The starting design is a nanobody that meets a mostly helical surface on a C-5 cytosine-specific DNA methylase family protein from the Bacillus cereus group, possibly a single domain of it. Every structure here is computed, and every effect on binding comes from calculation rather than experiment.

Target: MYGINSLSKQQIESLREYMIIFENVEGLKNLKNKESLQEILYRFEKFLYQNEFILNFDYISWGKTEKVDRYIKNENVVKEANLITIKKLLTYHLRMNRFYEGYLCDVIYIGHMSCIIRRLMKIAKDTLNNN

Starting nanobody: QVQLVESGGGLVQAGGSLRLSCAASGFTITVWRMEWYRQAPGKEREGERVASIVGHGTRYADSVKGRFTISRDNAKNTVYLQMNSLKPEDTAVYYCNVRYILSPLEGIEYWGQGTQVTVSA

A model of the two together, with the target as the first chain:
Amino acid sequence: MYGINSLSKQQIESLREYMIIFENVEGLKNLKNKESLQEILYRFEKFLYQNEFILNFDYISWGKTEKVDRYIKNENVVKEANLITIKKLLTYHLRMNRFYEGYLCDVIYIGHMSCIIRRLMKIAKDTLNNN
Amino acid sequence: QVQLVESGGGLVQAGGSLRLSCAASGFTITVWRMEWYRQAPGKEREGERVASIVGHGTRYADSVKGRFTISRDNAKNTVYLQMNSLKPEDTAVYYCNVRYILSPLEGIEYWGQGTQVTVSA
Repeated sequence: MYGINSLSKQQIESLREYMIIFENVEGLKNLKNKESLQEILYRFEKFLYQNEFILNFDYISWGKTEKVDRYIKNENVVKEANLITIKKLLTYHLRMNRFYEGYLCDVIYIGHMSCIIRRLMKIAKDTLNNN
Repeated sequence: QVQLVESGGGLVQAGGSLRLSCAASGFTITVWRMEWYRQAPGKEREGERVASIVGHGTRYADSVKGRFTISRDNAKNTVYLQMNSLKPEDTAVYYCNVRYILSPLEGIEYWGQGTQVTVSA
């Protein structure tokens, strides 16, 4: 309970850095000595696991019942999602990447991952302000 | 009644250029992965993905990187493959493929009929 309800300033700053990276993926191709997108995604996955953003649940059944595509098609649904729903979305997308090469990159390229991160940061900032 | 229509193939000398088009109808391409595949003569089971586009992201096979450019026109619901500095090794039937990315386990995809590209020495 306590770890879920409280993100450190360092965790929030890490989220902001990933959001900026994912919003500017095409611009990263021009950077000298750049990390590849695959290397960035590996670090992002580790960050999500280390910070308990990945849940163990029946994500296939949940994705079907919740119709996950509506979150992708409508940013307003993501903007209103609670913390547990955001963690389920992150988990769903990481797991789906096991079935389709490039799936997680596709989620980034259409802007959906950045939308999720923005919502997570909003929840985190609201939690800090209510302490 | 989803339909994909490829065009722009033909015969060209090495070093030349061609532009392939894939016009889609019956769906809106915004959340679909659109790809070009090629099948060389006599290599029926060895098709190669040469380029893909989704959102603002593009990907290329190493064999065509720097020579081929994939793009799309959402108003015309059409995907293009600009092929420059063509080599005899690029000779193949080129196929357009579209795949719905929002339900990956359902495997919803469509293929065009193919357009022949022949590059002479």

Numbering is sequential along each chain, not an antibody scheme. The binder's CDR3 supplies most contacts: Tyr100 hydrogen-bonds to target Lys73, Ile101 and Leu102 rest against helices, and Pro104 and Leu105 reach a hydrophobic patch around target Met96. Binder Arg33 and Val54 both meet target Asp106. Each mutant is compared with the parent, the best design so far.

Can the Gly55Lys mutant be expected to out-bind the parent?

Result: No, it is predicted to fall short. Binder Gly55, in CDR2, only grazes target Tyr109 and Ile110. With lysine, no reliable binding arrangement emerges. The loop may need glycine's flexibility or small size.

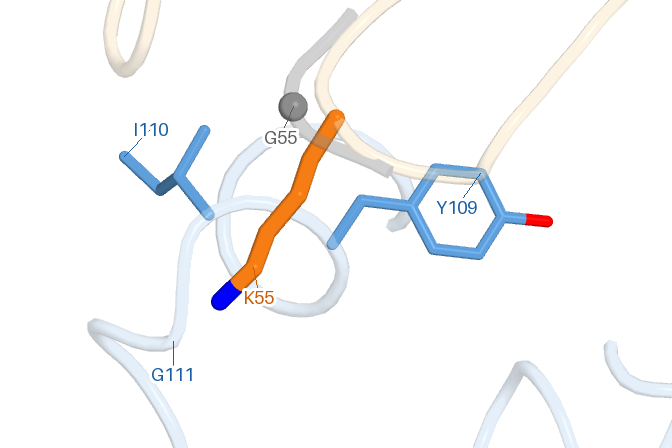
Gly55Lys near target Tyr109, Ile110 and Gly111, with the old side chain gray, the new one orange and target residues blue. Here and below, any dashes link polar atoms that lie close in one sampled model; a bond that most other predictions lack is treated as absent in the text.

Which way does predicted affinity move with Val54Ile?

Result: Upward, and this mutant becomes the parent. In CDR2, valine lies against target Asp106 and Tyr109, whereas isoleucine meets Asp106 and Ile110. The extra carbon plausibly fills this surface better. CDR3 shifts too, with binder Tyr100 losing its hydrogen bond to target Lys73 and settling against Asp69.

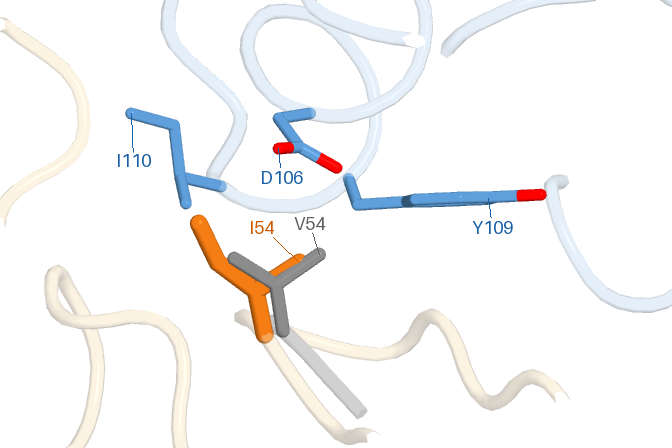
Val54Ile with target Asp106, Tyr109 and Ile110.

Is Leu105Arg modelled as a weaker or stronger partner?

Result: Weaker, it appears. Binder Leu105 has no steady contact in this parent, and the arginine mutant cannot be placed reliably. Leucine's starting position beside target Met96 and Phe99 suggests that a charge suits this spot poorly.

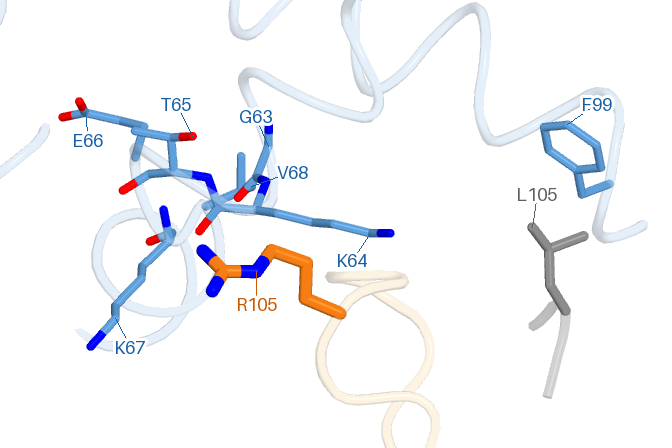
Leu105Arg overlaid on the parent's pose, with target Gly63 through Val68 and Phe99.

Were the binder to carry Pro104Ser, how would it fare?

Result: It is predicted to do far worse than the parent. This CDR3 proline nestles against target Met96 and Tyr100, while serine leaves the docking uncertain. Both the ring's nonpolar surface and its stiffening of the loop probably matter.

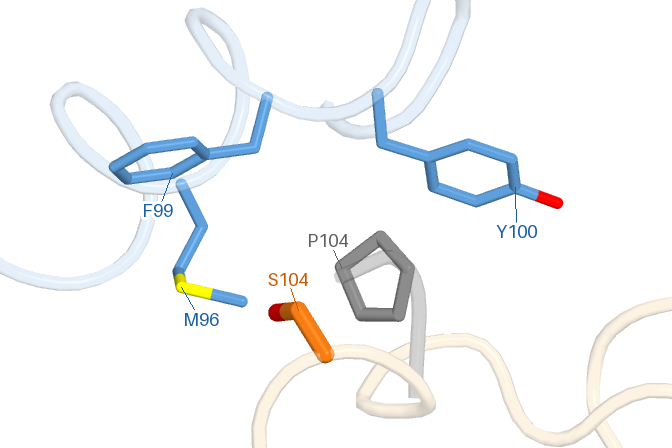
Pro104Ser overlaid on the parent's pose, with target Met96, Phe99 and Tyr100.

Can Ile54Leu out-bind the parent in the model?

Result: No, it falls far short. Binder Ile54 sits against target Asp106 and Ile110, but leucine yields no dependable complex. The two are isomers, so shape is the likely cause: isoleucine and valine branch next to the backbone, and leucine branches farther out.

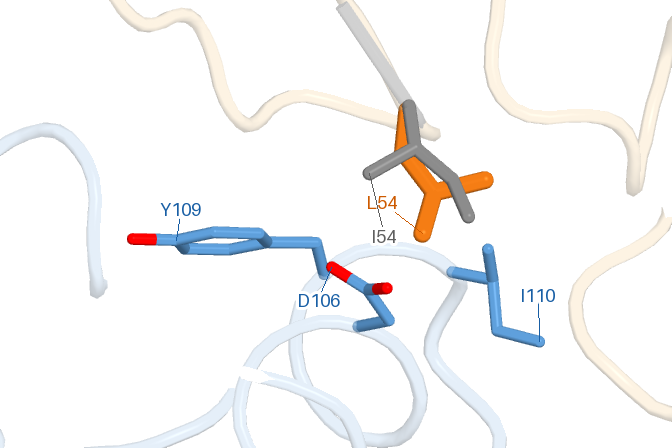
Ile54Leu with target Asp106, Tyr109 and Ile110.

Where does Val31Phe take the computed affinity?

Result: Upward, so the substitution is kept. In CDR1, valine only brushes target Ile110, while phenylalanine spans Ile72, Lys73 and Ile110, apparently filling a nonpolar gap. Binder Arg49 also gains a salt bridge to target Glu101, and binder Arg33 a hydrogen bond to that residue's backbone. Binder Tyr100 draws away from target Asp69 and Lys73.

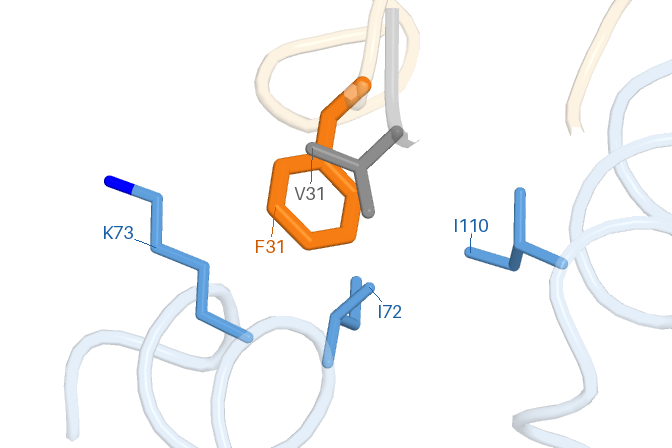
Val31Phe with target Ile72, Lys73 and Ile110.

Does Ser103Arg make a weaker or stronger predicted partner?

Result: Apparently neither, and the parent stays. This CDR3 serine has no consistent contact, and arginine merely skims target Asp69 without forming a salt bridge. Binder Arg33 loses touch with target Tyr100. A nearby opposite charge seems insufficient in itself.

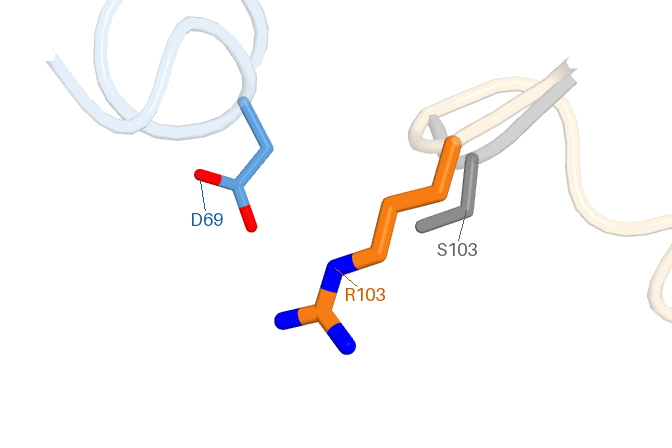
Ser103Arg with target Asp69.

How would a binder carrying Gly55Met be expected to fare?

Result: Far worse than the parent. Glycine's light contact with target Tyr109 and Ile110 gives way to an unresolved binding mode. Since neutral methionine and charged lysine both lose, bulk or backbone geometry is a likelier problem than charge.

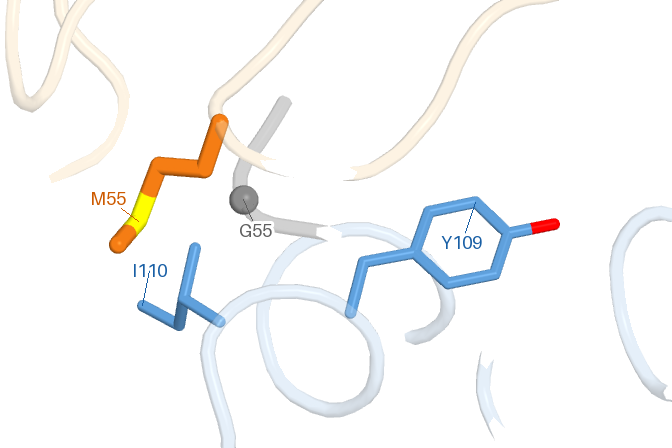
Gly55Met with target Tyr109 and Ile110.

Is Arg49Glu predicted to out-bind the parent?

Result: No, it falls well short. Framework Arg49 forms a salt bridge with target Glu101, whereas glutamate holds no steady contact and presumably repels it. Binder Arg33 also loses its hydrogen bond to the Glu101 backbone. New contacts from binder His56 to target Val25 and Lys29 evidently do not compensate.

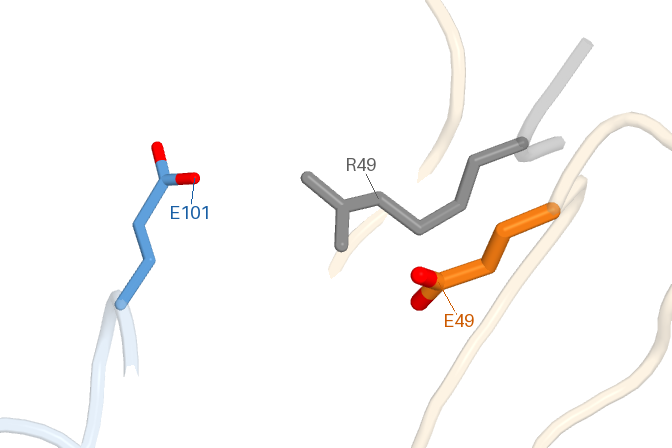
Arg49Glu with target Glu101.

In which direction does modelled affinity go with Ile101Thr?

Result: Steeply downward. Binder Ile101 fits among target Tyr100, Asp106 and Ile110, and with threonine the model finds no convincing fit. Threonine keeps the branching but is smaller and polar, so it probably covers this site poorly.

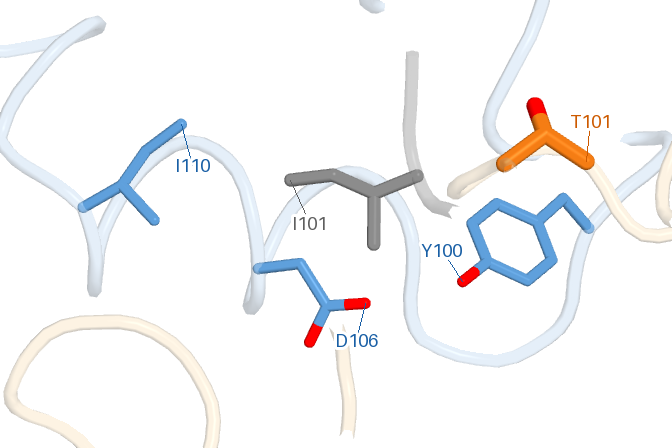
Ile101Thr overlaid on the parent's pose, with target Tyr100, Asp106 and Ile110.

Is Ile101Tyr computed to be a weaker or stronger partner?

Result: Much weaker, it appears. Isoleucine's contacts with target Tyr100, Asp106 and Ile110 are again replaced by an uncertain placement. Together with threonine, this suggests a snug site that favors a medium-sized aliphatic side chain.

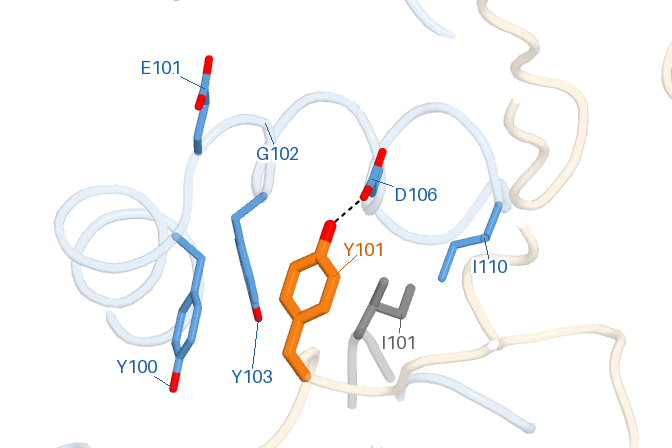
Ile101Tyr with target Tyr100 through Tyr103, Asp106 and Ile110.

Were the binder to carry Tyr100Ser, what would the prediction be?

Result: Likely better than the parent, which it replaces. The binder's tyrosine only grazes target Asp69, Lys73 and Tyr100. Serine makes a hydrogen bond, involving backbone, with target Tyr100, and binder Ser103 now hydrogen-bonds to target Asp69. Removing a little-used ring may let CDR3 settle closer.

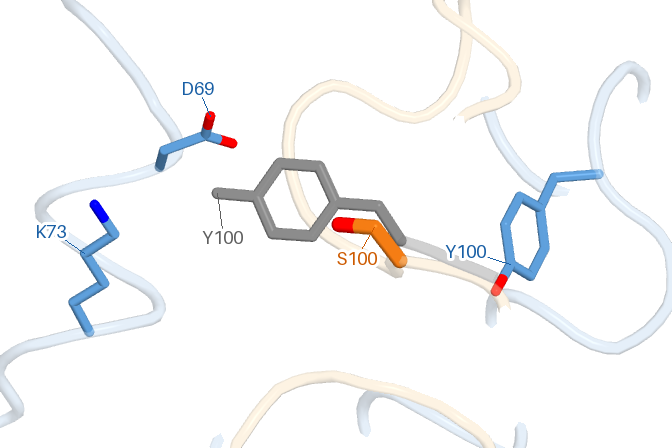
Tyr100Ser with target Asp69, Lys73 and Tyr100.

Can Ser100Trp beat the parent's predicted binding?

Result: No, it falls far short. Tryptophan leans on target Asp69 and Lys73 but gives up serine's hydrogen bond to target Tyr100. Binder Arg33 and Arg49 also lose their bonds to target Glu101. The large ring seems to gain local contact by displacing more valuable interactions.

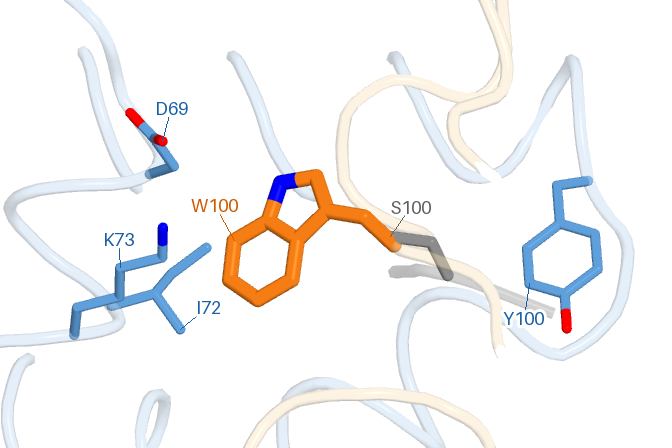
Ser100Trp with target Asp69, Ile72, Lys73 and Tyr100.

Which way does expected affinity shift with Leu105Ser?

Result: Sharply downward. In this parent, binder Leu105 lies against target Ile60, Met96 and Phe99. The serine mutant has no trustworthy docked position, probably because a small polar side chain cannot cover that hydrophobic patch.

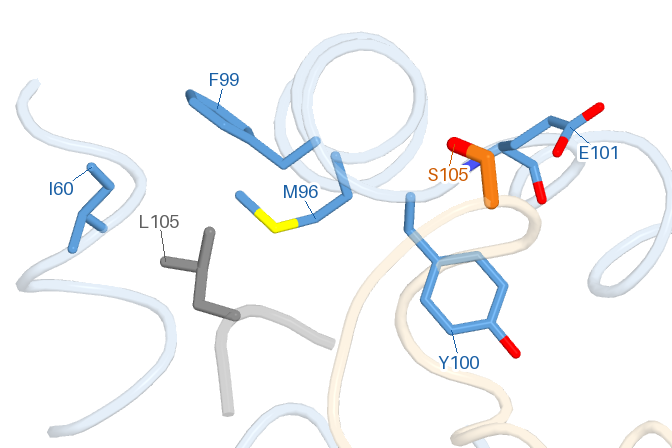
Leu105Ser overlaid on the parent's pose, with target Ile60, Met96 and Phe99 through Glu101.

Does the model make Leu105Gln a weaker or stronger partner?

Result: Much weaker, it appears. Glutamine is nearer leucine's size, yet it gives no reliable complex in place of leucine's contacts with target Ile60, Met96 and Phe99. With arginine and serine also losing, nonpolar character looks like the shared requirement.

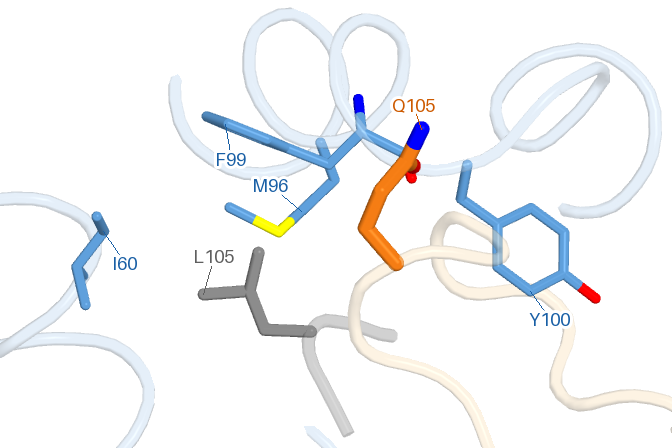
Leu105Gln overlaid on the parent's pose, with target Ile60, Met96, Phe99 and Tyr100.

How would the binder fare with Ser100Arg?

Result: It is predicted to do far worse than the parent. Serine hydrogen-bonds with target Tyr100, while arginine leaves the binding mode unsettled despite acidic target Asp69 nearby. Serine outperforms tyrosine, tryptophan and arginine, which suggests that bulk is unwelcome here.

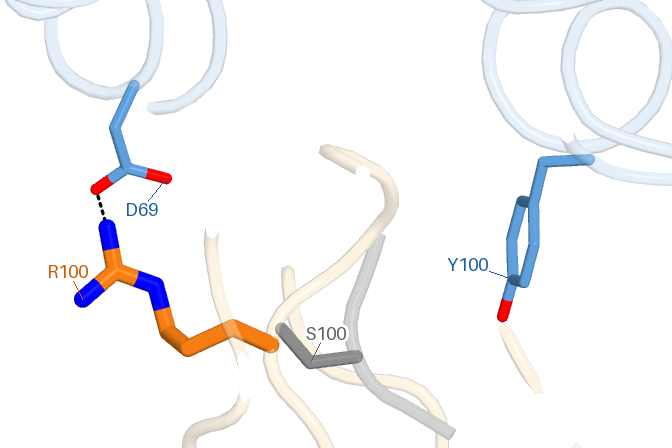
Ser100Arg with target Asp69 and Tyr100.

The best design overall carries Val31Phe + Val54Ile + Tyr100Ser. It is predicted to bind far better than the starting nanobody, with a confidently modelled interface.

Final nanobody: QVQLVESGGGLVQAGGSLRLSCAASGFTITFWRMEWYRQAPGKEREGERVASIIGHGTRYADSVKGRFTISRDNAKNTVYLQMNSLKPEDTAVYYCNVRSILSPLEGIEYWGQGTQVTVSA

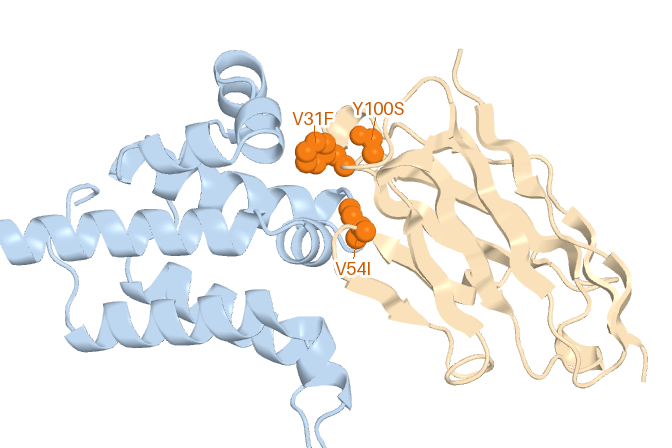
The whole final complex, with the target pale blue, the binder pale orange and the side chains that differ from the start as orange spheres.

For this target, the predictions favor well-fitted nonpolar side chains. In the binder's CDR3, Ile101 sits among target Tyr100, Asp106 and Ile110, while Pro104 and Leu105 cover the patch around target Met96. Binder Leu102, which was not varied, joins the aromatic Phe31 against target Ile72 and Lys73. Binder position 54 does best with isoleucine, against target Asp106, Tyr109 and Ile110.

Polar contacts complete the modelled interface. Binder Arg49 pairs with target Glu101, and the untested Arg33 and Arg59 pair with target Asp106. Binder Ser103 hydrogen-bonds to target Asp69, although arginine ties with it in an earlier parent. Binder positions 55 and 100 do best when small, as glycine and serine.

The predictions argue against long or bulky side chains at binder positions 55 and 100, polar ones at 104 and 105, threonine or tyrosine at 101, leucine at 54, and a negative charge at 49.